# Designing a minibinder for a Bacteroidales DUF1738 domain-containing protein

Target sequence: MARYSRNPNQPSAEDKALDRFTDLMIEKIKSMKEDWHKPWFTEGALVWPRNLTGRHYNGGNALMLMLHAEKEGYRLPVWCTFNSIQKVLNPEQKGKKDEDLEPVHVLKGEKSFPVFLTTFTVIDKDTKSKISWEDYKKLSQEEKKQYNVFPKNQVFNVFNVAQTNLQQVRPELFAKLEEQCSLSKPIQEGEVFSFPAIMGHKTKRLLRWTGRFGESL

Starting binder: MRREEREERERRVVRRFLRAMLRYRMRRLLERSDDDDAEEMDRITRKFMAVMEYMIYAFMVGDDDDDEEEEEDEFVRVAEDFMDEFER

Structure prediction before any mutation:
């Protein structure tokens, strides 16, 4: 039985993730059509999403995680993969004390949210051997000429820490995450949500392209 | 244009734009393999937010007797140009 003989019309993981992003964006657009003067995000939702170790998400991932967190009501902007929960929050092999701690896990029925990761495969033109992207970046410009670079988008699935039992089983760690997040600077309102100001000098071209914009802005 | 057709067009435009953003992000990461990654990614994120806010506005106002043609490619191209202007 050919288990993975896929019909080319079936959506890939990338297509499914794009559909999730599209649905979320369309839902936000509908919400804003009801009252276009309201802020794009509620106050407090403008905190950069990060992973368990503090690295910020960026680009479309950051935007979609903020929209998703706002929709679901997640308070902390901390996201993790299933593997990172096990590796970072459940270091069971480190000591016998770990056997006394209840493991952190995703709560029953919780669903993940997709994000995109761009990876780079770096291959020596002659030997065809691979090196890491990090090693490639350290090379001189002349040395880089020896390699071909193949970028690829991959889909990763993440959970918010609110979708786990972290607060119940590791309250001190959860409190540390809360403290870290409260010290992060929020995205300032003028940087993102001055819709008329942001659009003022850039919008005339796009507004004329869509054919329907009044000066009543 | 009927409401259902407009909503389907809006969905297609958003989806194509998001795919173009992924390609744009990949290109920027590859081209900027030198050392200002964190601030550049911050700027890219803010540009994505600005374009998304523009799409909300455009879909709110360009709706009743709009163009009879599907201009998805042109809209995406204009949005990509808009993001390039932020970079300059």
């Amino acid at each position: 039985m050919a288990r993975y003989s896929r019909n080319p019309n079936q959506p890939s993981a990338e297509d499914k993730a794009l559909d999730r992003f599209t649905d979320l964006m369309i839902e936000k657009i509908k919400s804003m059509k009801e009252d276009w003067h309201k802020p794009w995000f509620t106050e407090g939702a403008l905190v950069w999403p990060r992973n368990l170790t503090g690295r910020h998400y960026n680009g479309g991932n950051a935007l979609m995680l903020m929209l998703h967190a706002e929709k679901e009501g997640y308070r902390l902007p901390v996201w993790c993969t299933f593997n990172s929960i096990q590796k970072v929050l459940n270091p069971e092999q480190k000591g016998k004390k770990d056997e006394d701690l209840e493991p952190v896990h995703v709560l029953k029925g919780e669903k993940s949210f997709p994000v995109f990761l761009t990876t780079f495969t770096v291959i020596d033109k002659d030997t065809k051997s691979k090196i890491s992207w990090e090693d490639y970046k350290k090379l001189s410009q002349e040395e880089k000429k020896q390699y071909n670079v193949f970028p690829k988008n991959q889909v990763f699935n993440v959970f918010n820490v609110a979708q786990t039992n972290l607060q119940q089983v590791r309250p001190e760690l959860f409190a540390k995450l809360e403290e870290q997040c409260s010290l992060s600077k929020p995205i300032q309102e003028g940087e993102v949500f001055s819709f008329p100001a942001i659009m003022g000098h850039k919008t005339k071209r796009l507004l004329r392209w869509t054919g329907r914009f009044g000066e009543s802005l | 244009m009927r409401r259902e057709e407009r909503e389907e067009r809006e969905r297609r435009v958003v989806r194509r734009f998001l795919r173009a953003m992924l390609r744009y992000r990949m290109r920027r990461l590859l081209e900027r393999s030198d050392d200002d990654d964190a601030e550049e990614m911050d700027r890219i994120t803010r540009k994505f937010m600005a374009v998304m806010e523009y799409m909300i506005y455009a879909f709110m106002v360009g709706d009743d007797d709009d163009d009879e043609e599907e201009e998805e490619d042109e809209f995406v191209r204009v949005a990509e140009d808009f993001m390039d202007e932020f970079e300059r």

All structures and effects described here come from a model, and none has been checked by experiment.

## R25F

Binder R25, in the first helix, hydrogen-bonds to target N58 and T118. The mutant is predicted to leave stability unchanged, so the starting design remains the incumbent. The ring rests against target N58 and G59, and this packing may offset the lost bonds.

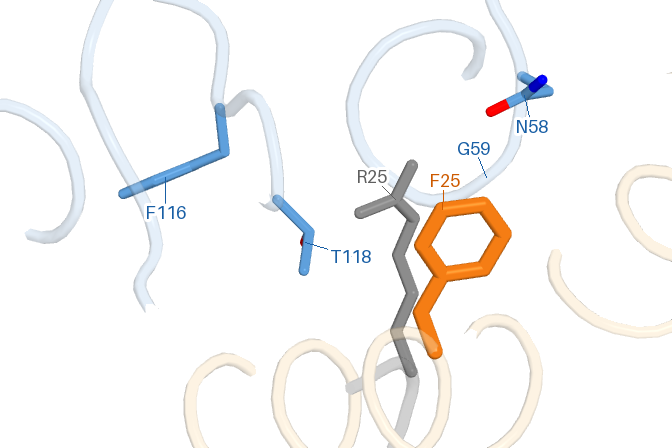
R25F near target N58, G59 and T118, with the old side chain gray, the new one orange and the target blue. In every panel, a dashed line is a polar contact in that particular model; the description keeps to bonds found in a majority of the models.

## E71L

Binder E71 sits in a loop without lasting target contact. Leucine makes no appreciable predicted difference and is dropped. It only grazes target R205, probably burying too little surface to matter.

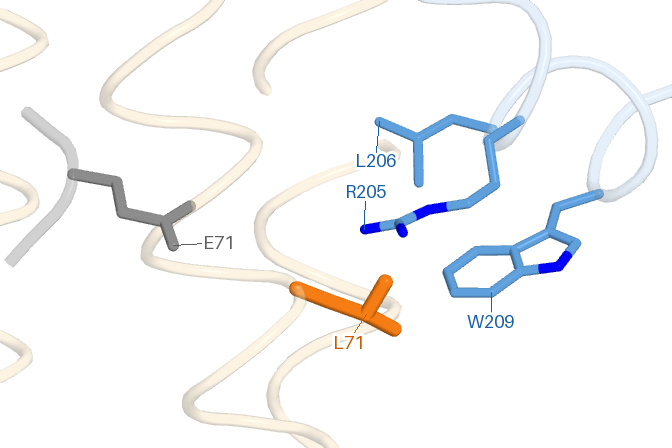
E71L near target R205, L206 and W209, with the old binder overlaid on the new pose.

## M26Y, E53V and Y57F

Binder M26 touches target T118, P151, K152 and N153. In the second helix, E53 meets target W40, F193 and F195, and Y57 meets target F195, L207 and F213. Together the changes are predicted to destabilize the complex, and the incumbent stays. The binder moves, Y26 merely skims target T118, and both other positions lose target F195. Thinner packing may be responsible, but no single change can be blamed.

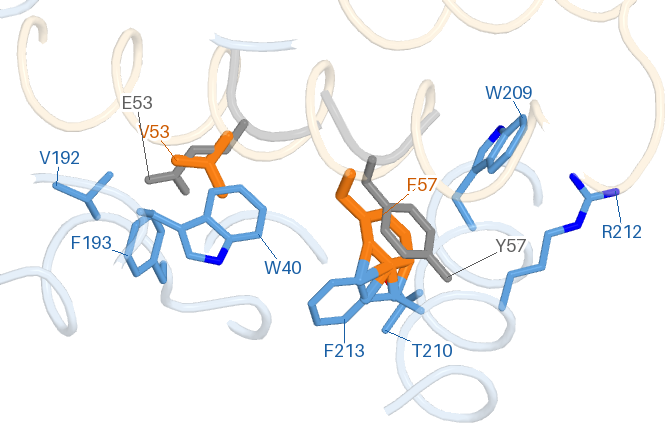
Y57F and E53V near target W40, F193 and F213.

## A38E

Binder A38, early in the second helix, has no persistent target contact. Glutamate is predicted to stabilize the complex, and this mutant becomes the incumbent. E38 only brushes target H56. As the binder resettles, its M49 reaches target I187, while its R46 loses a salt bridge to target E191. These contacts do not clearly explain the gain.

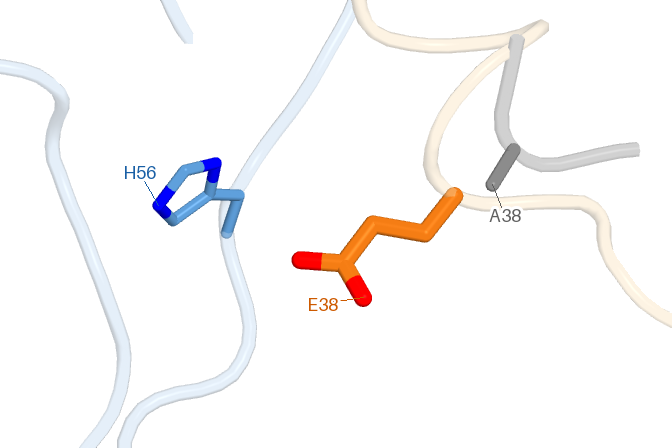
A38E beside target H56.

## F59L

In the second helix, binder F59 lies against target I29 and K33. Predicted stability holds level with leucine, which is not kept. It retains target I29, suggesting that a smaller hydrophobic group suffices.

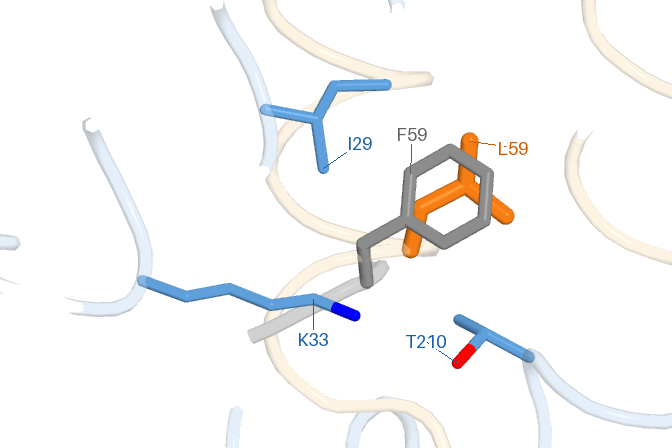
F59L near target I29 and K33.

## R25E, M49L and E71I

Binder R25 bonds to target N58 and T118, M49 in the second helix touches target L63 and I187, and E71 has no steady partner. The combination has no clear predicted effect, leaving the incumbent in place. E25 hydrogen-bonds to the backbone of target G60, L49 keeps target L63, and I71 stays free. Position 25 seems tolerant even of reversed charge, though opposing effects could cancel.

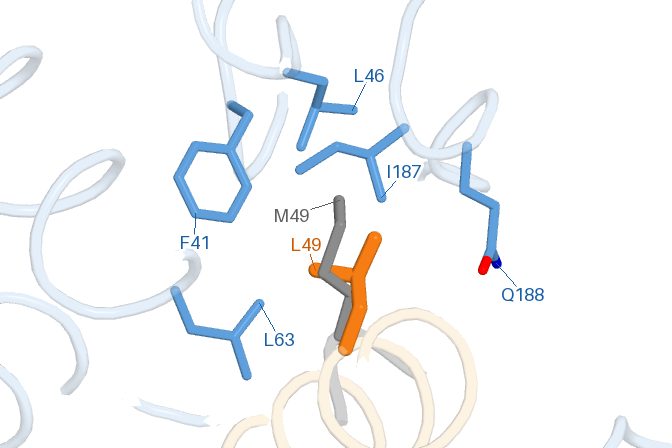
M49L near target F41, L63 and I187.

## A58G

Binder A58, in the second helix, makes glancing contact with target L206. The model predicts similar stability with glycine, and alanine stays. The contact disappears as the binder shifts, so the methyl group probably contributes little.

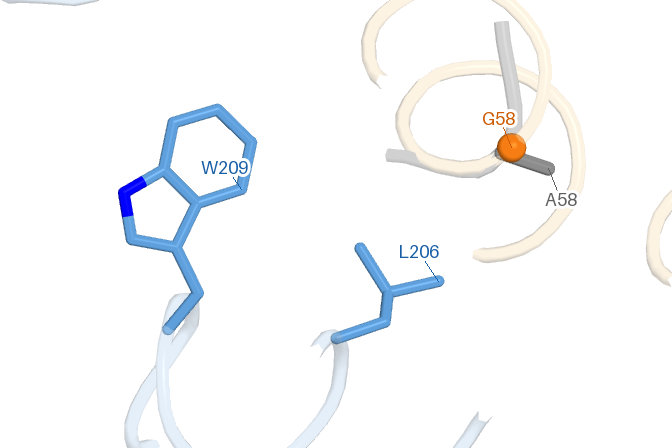
A58G near target L206 and W209.

## M26H

Binder M26 reaches from the first helix to target T118, P151, K152 and N153. Histidine is predicted to destabilize the complex and is discarded. It keeps target T118 and P151 and hydrogen-bonds to N153, but neighboring binder R25 loses its bond to target T118. A rigid ring may fit poorly here, consistent with the earlier tyrosine-containing mutant.

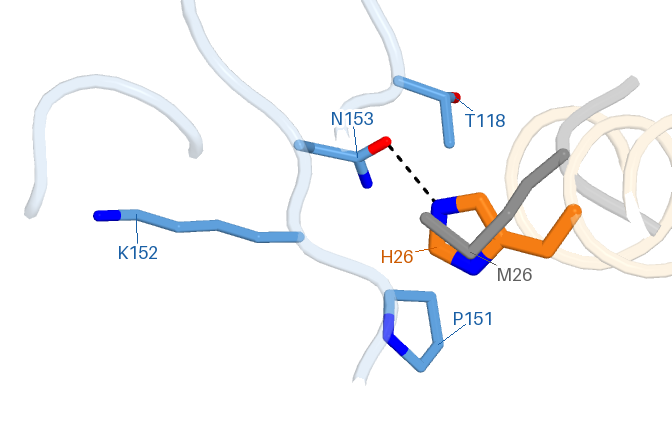
M26H among target T118, P151, K152 and N153.

## V14M

Binder V14, in the first helix, nestles against target T22, M25 and I26. With methionine the predicted complex is about as stable, so valine is retained. The longer side chain gives up target I26, and the binder repositions. Contacts gained and lost along the helix appear to balance.

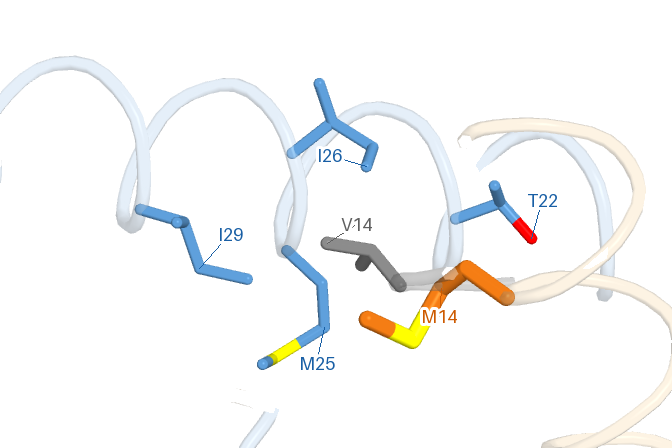
V14M beside target T22, M25 and I26.

## M26Q, R43E and Y54L

Binder M26 spans target T118 and P151 through N153, while R43 and Y54, in the second helix, just reach target E191 and T210, respectively. Predicted stability scarcely moves, and none of the changes is adopted. E43 makes no steady contact, and L54 finds target F195. Q26 has the same partners as histidine did, hinting that flexibility helps, although the other changes could mask a cost.

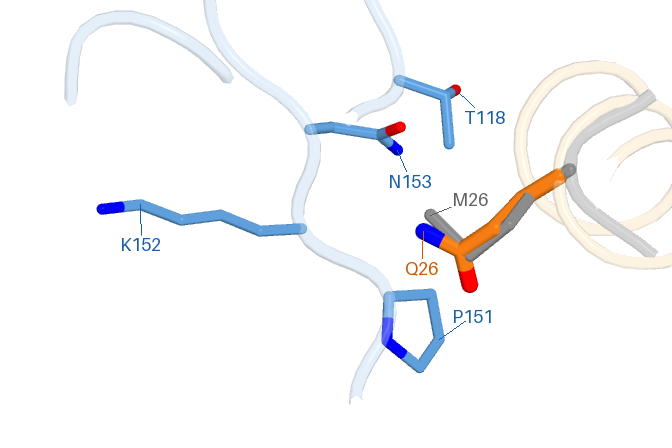
M26Q among target T118, P151, K152 and N153.

## L22F, M26A and M49L

In the binder's first helix, L22 touches target F116, and M26 covers T118 and P151 through N153. Binder M49 meets target L63 and I187. This mutant is predicted to stabilize the complex, and all three changes join E38 in the incumbent.

With the binder repositioned, F22 contacts target F21, G60, N61 and F116, while A26 makes only light contact. L49 settles among target W40, F41, L46, L63 and Q188. Binder S33 and D35 gain hydrogen bonds to target K144 and W133, respectively, although D35 also nears the like-charged target E134. Fuller hydrophobic packing plausibly helps, but the credit cannot be divided, and M49L has already appeared in a neutral mutant.

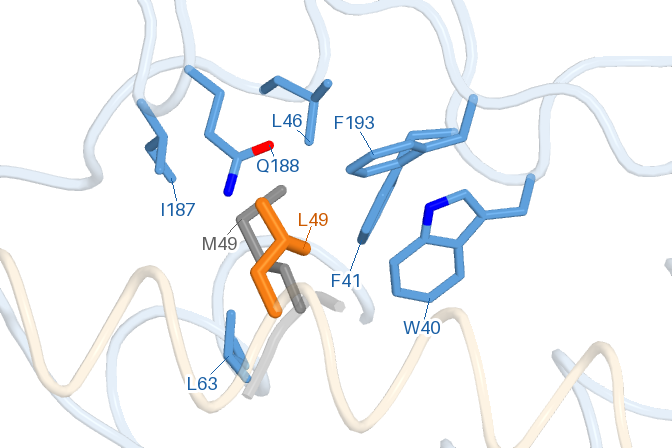
M49L among target W40, F41, L46, L63 and Q188.

## L49Y

Binder L49 occupies the pocket of target W40, F41, L46, L63 and Q188. The prediction for tyrosine is a less stable complex, so leucine stays. Y49 keeps target F41 and L63 and reaches I187, but loses W40, and the displaced binder gives up the hydrogen bonds from its S33 and D35. A pocket that accepts methionine and leucine may be too tight for this ring.

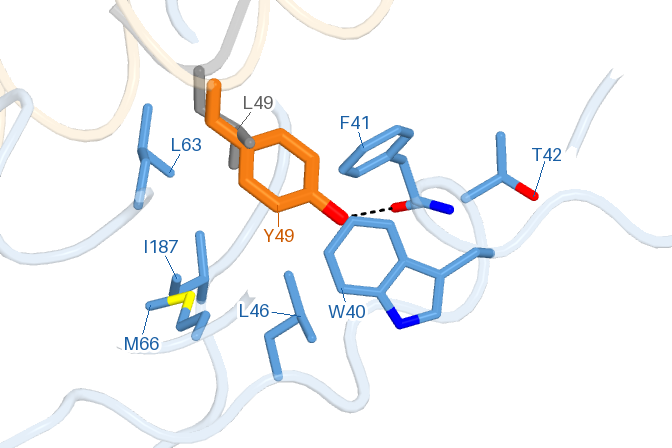
L49Y near target W40, F41, L63 and I187.

## L29D

Late in the first helix, binder L29 leans on target F120. Aspartate is predicted to destabilize the complex severely and is rejected. D29 leaves that ring and only grazes target T118, while the binder moves and loses the hydrogen bonds from its S33 and D35. A short, charged side chain is likely a poor partner for an aromatic surface, and aspartate also tends to weaken helices.

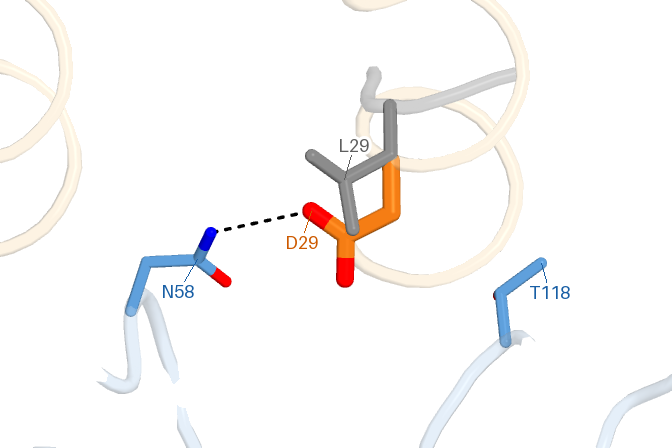
L29D near target N58 and T118, with the old binder overlaid on the new pose.

## Y57K, M60D and D63Y

Along the binder's second helix, Y57 touches target F195, I198 and M199, M60 meets target M32, K33, W36 and F195, and D63 forms a salt bridge with target K33. The changes are jointly predicted to destabilize the complex, and the incumbent stands. K57 and Y63 have no lasting partners, and D60 only brushes target K33. Losing both hydrophobic packing and an ion pair is the likely cost, though their shares are unknown.

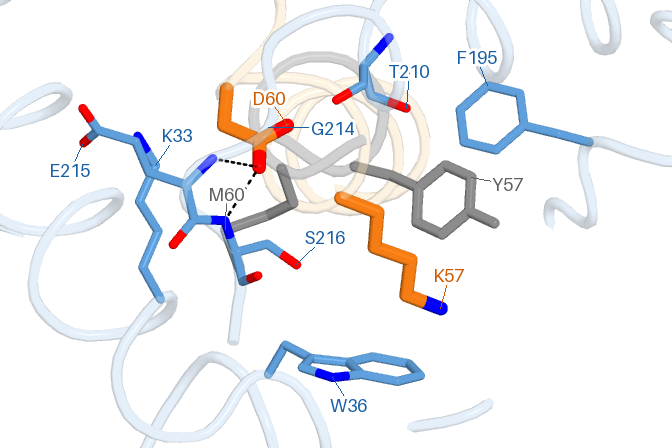
Y57K and M60D near target K33, W36 and F195.

## E7F

Binder E7, near the start of the first helix, has no steady target contact. Phenylalanine leaves predicted stability much the same and is not carried forward. It does reach target I26 and K30, but packing at this edge apparently adds little.

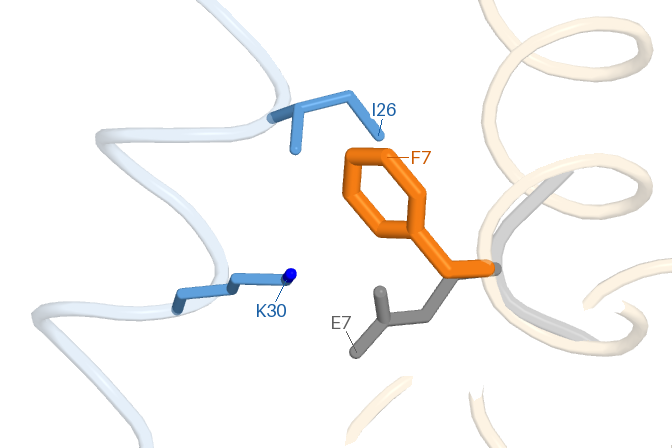
E7F beside target I26 and K30.

## M60L

Binder M60 rests among target M32, K33, W36 and F195. Neither a clear gain nor a loss is predicted for leucine, so methionine remains. Although the binder shifts, L60 keeps all these partners except target F195, which seems to preserve the packing that matters.

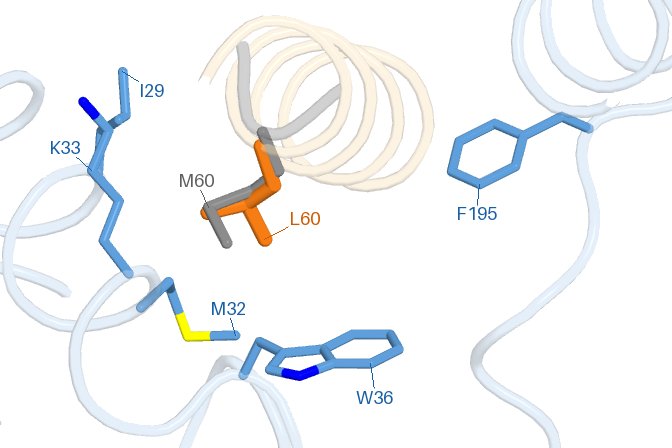
M60L near target M32, K33, W36 and F195.

## I56T

Binder I56, in the second helix, contacts target M32 and W40. Threonine is predicted to stabilize the complex and enters the incumbent. T56 touches target M32 and W36 and hydrogen-bonds to W40, while a shift brings binder T45 against target G59 and L63. Threonine probably suits this spot because it keeps a branched shape for packing and adds a hydroxyl for bonding.

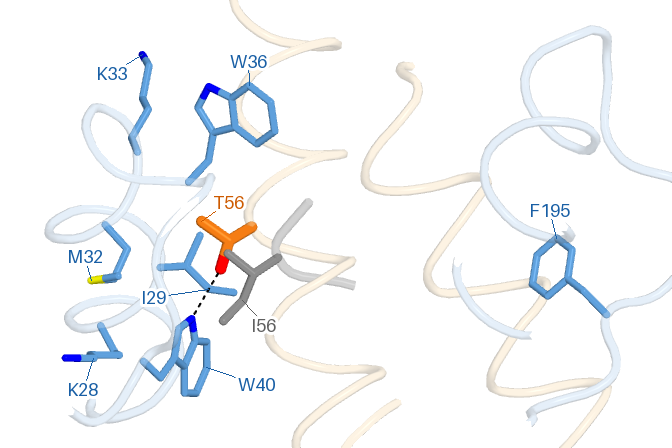
I56T near target M32, W36 and W40.

## The final design

The best design carries L22F, M26A, A38E, M49L and I56T. Its complex is predicted to be far more stable than the starting one, and the model is confident in the interface.

Final binder: MRREEREERERRVVRRFLRAMFRYRARRLLERSDDDDEEEMDRITRKFLAVMEYMTYAFMVGDDDDDEEEEEDEFVRVAEDFMDEFER

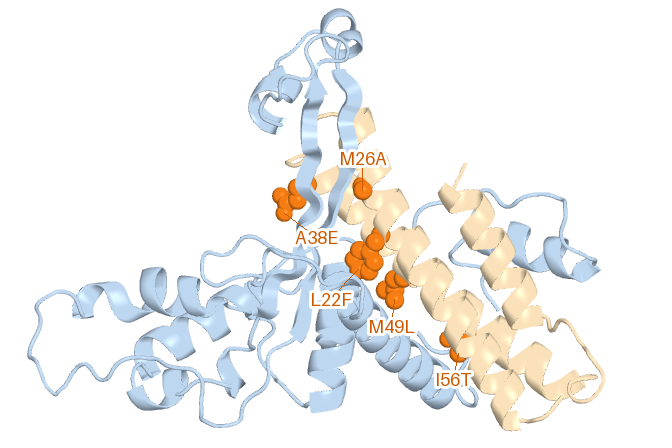
The final complex, with the target pale blue, the binder pale orange and the changed side chains as orange spheres.

## What this target wants

The predictions favor hydrophobic contact along the binder's first two helices. The clearest case is binder L29 against target F120. Leucine at binder 49 suits the pocket of target W40, F41 and L63. Phenylalanine at 22, facing target F21 and F116, and alanine at 26 are favored with it, but only as a set. Binder 57 and 60 appear to need hydrophobic side chains near target W36, and V14 and L18 cover target T22 and M25.

Among polar residues, the predictions favor threonine at binder 56, bonded to target W40, and glutamate at 38, for unclear reasons. Binder R11, R15 and R19 pair with the target's acidic E14, D15, D19 and D23, and binder D63 with target K33, though none is tested alone. Binder positions 7, 14, 25, 58, 59 and 71 tolerate the substitutions tried.

The predictions argue against aspartate at binder 29 above all, and also against tyrosine at 49, histidine and possibly other rings at 26, and charging 57 and 60 while removing D63.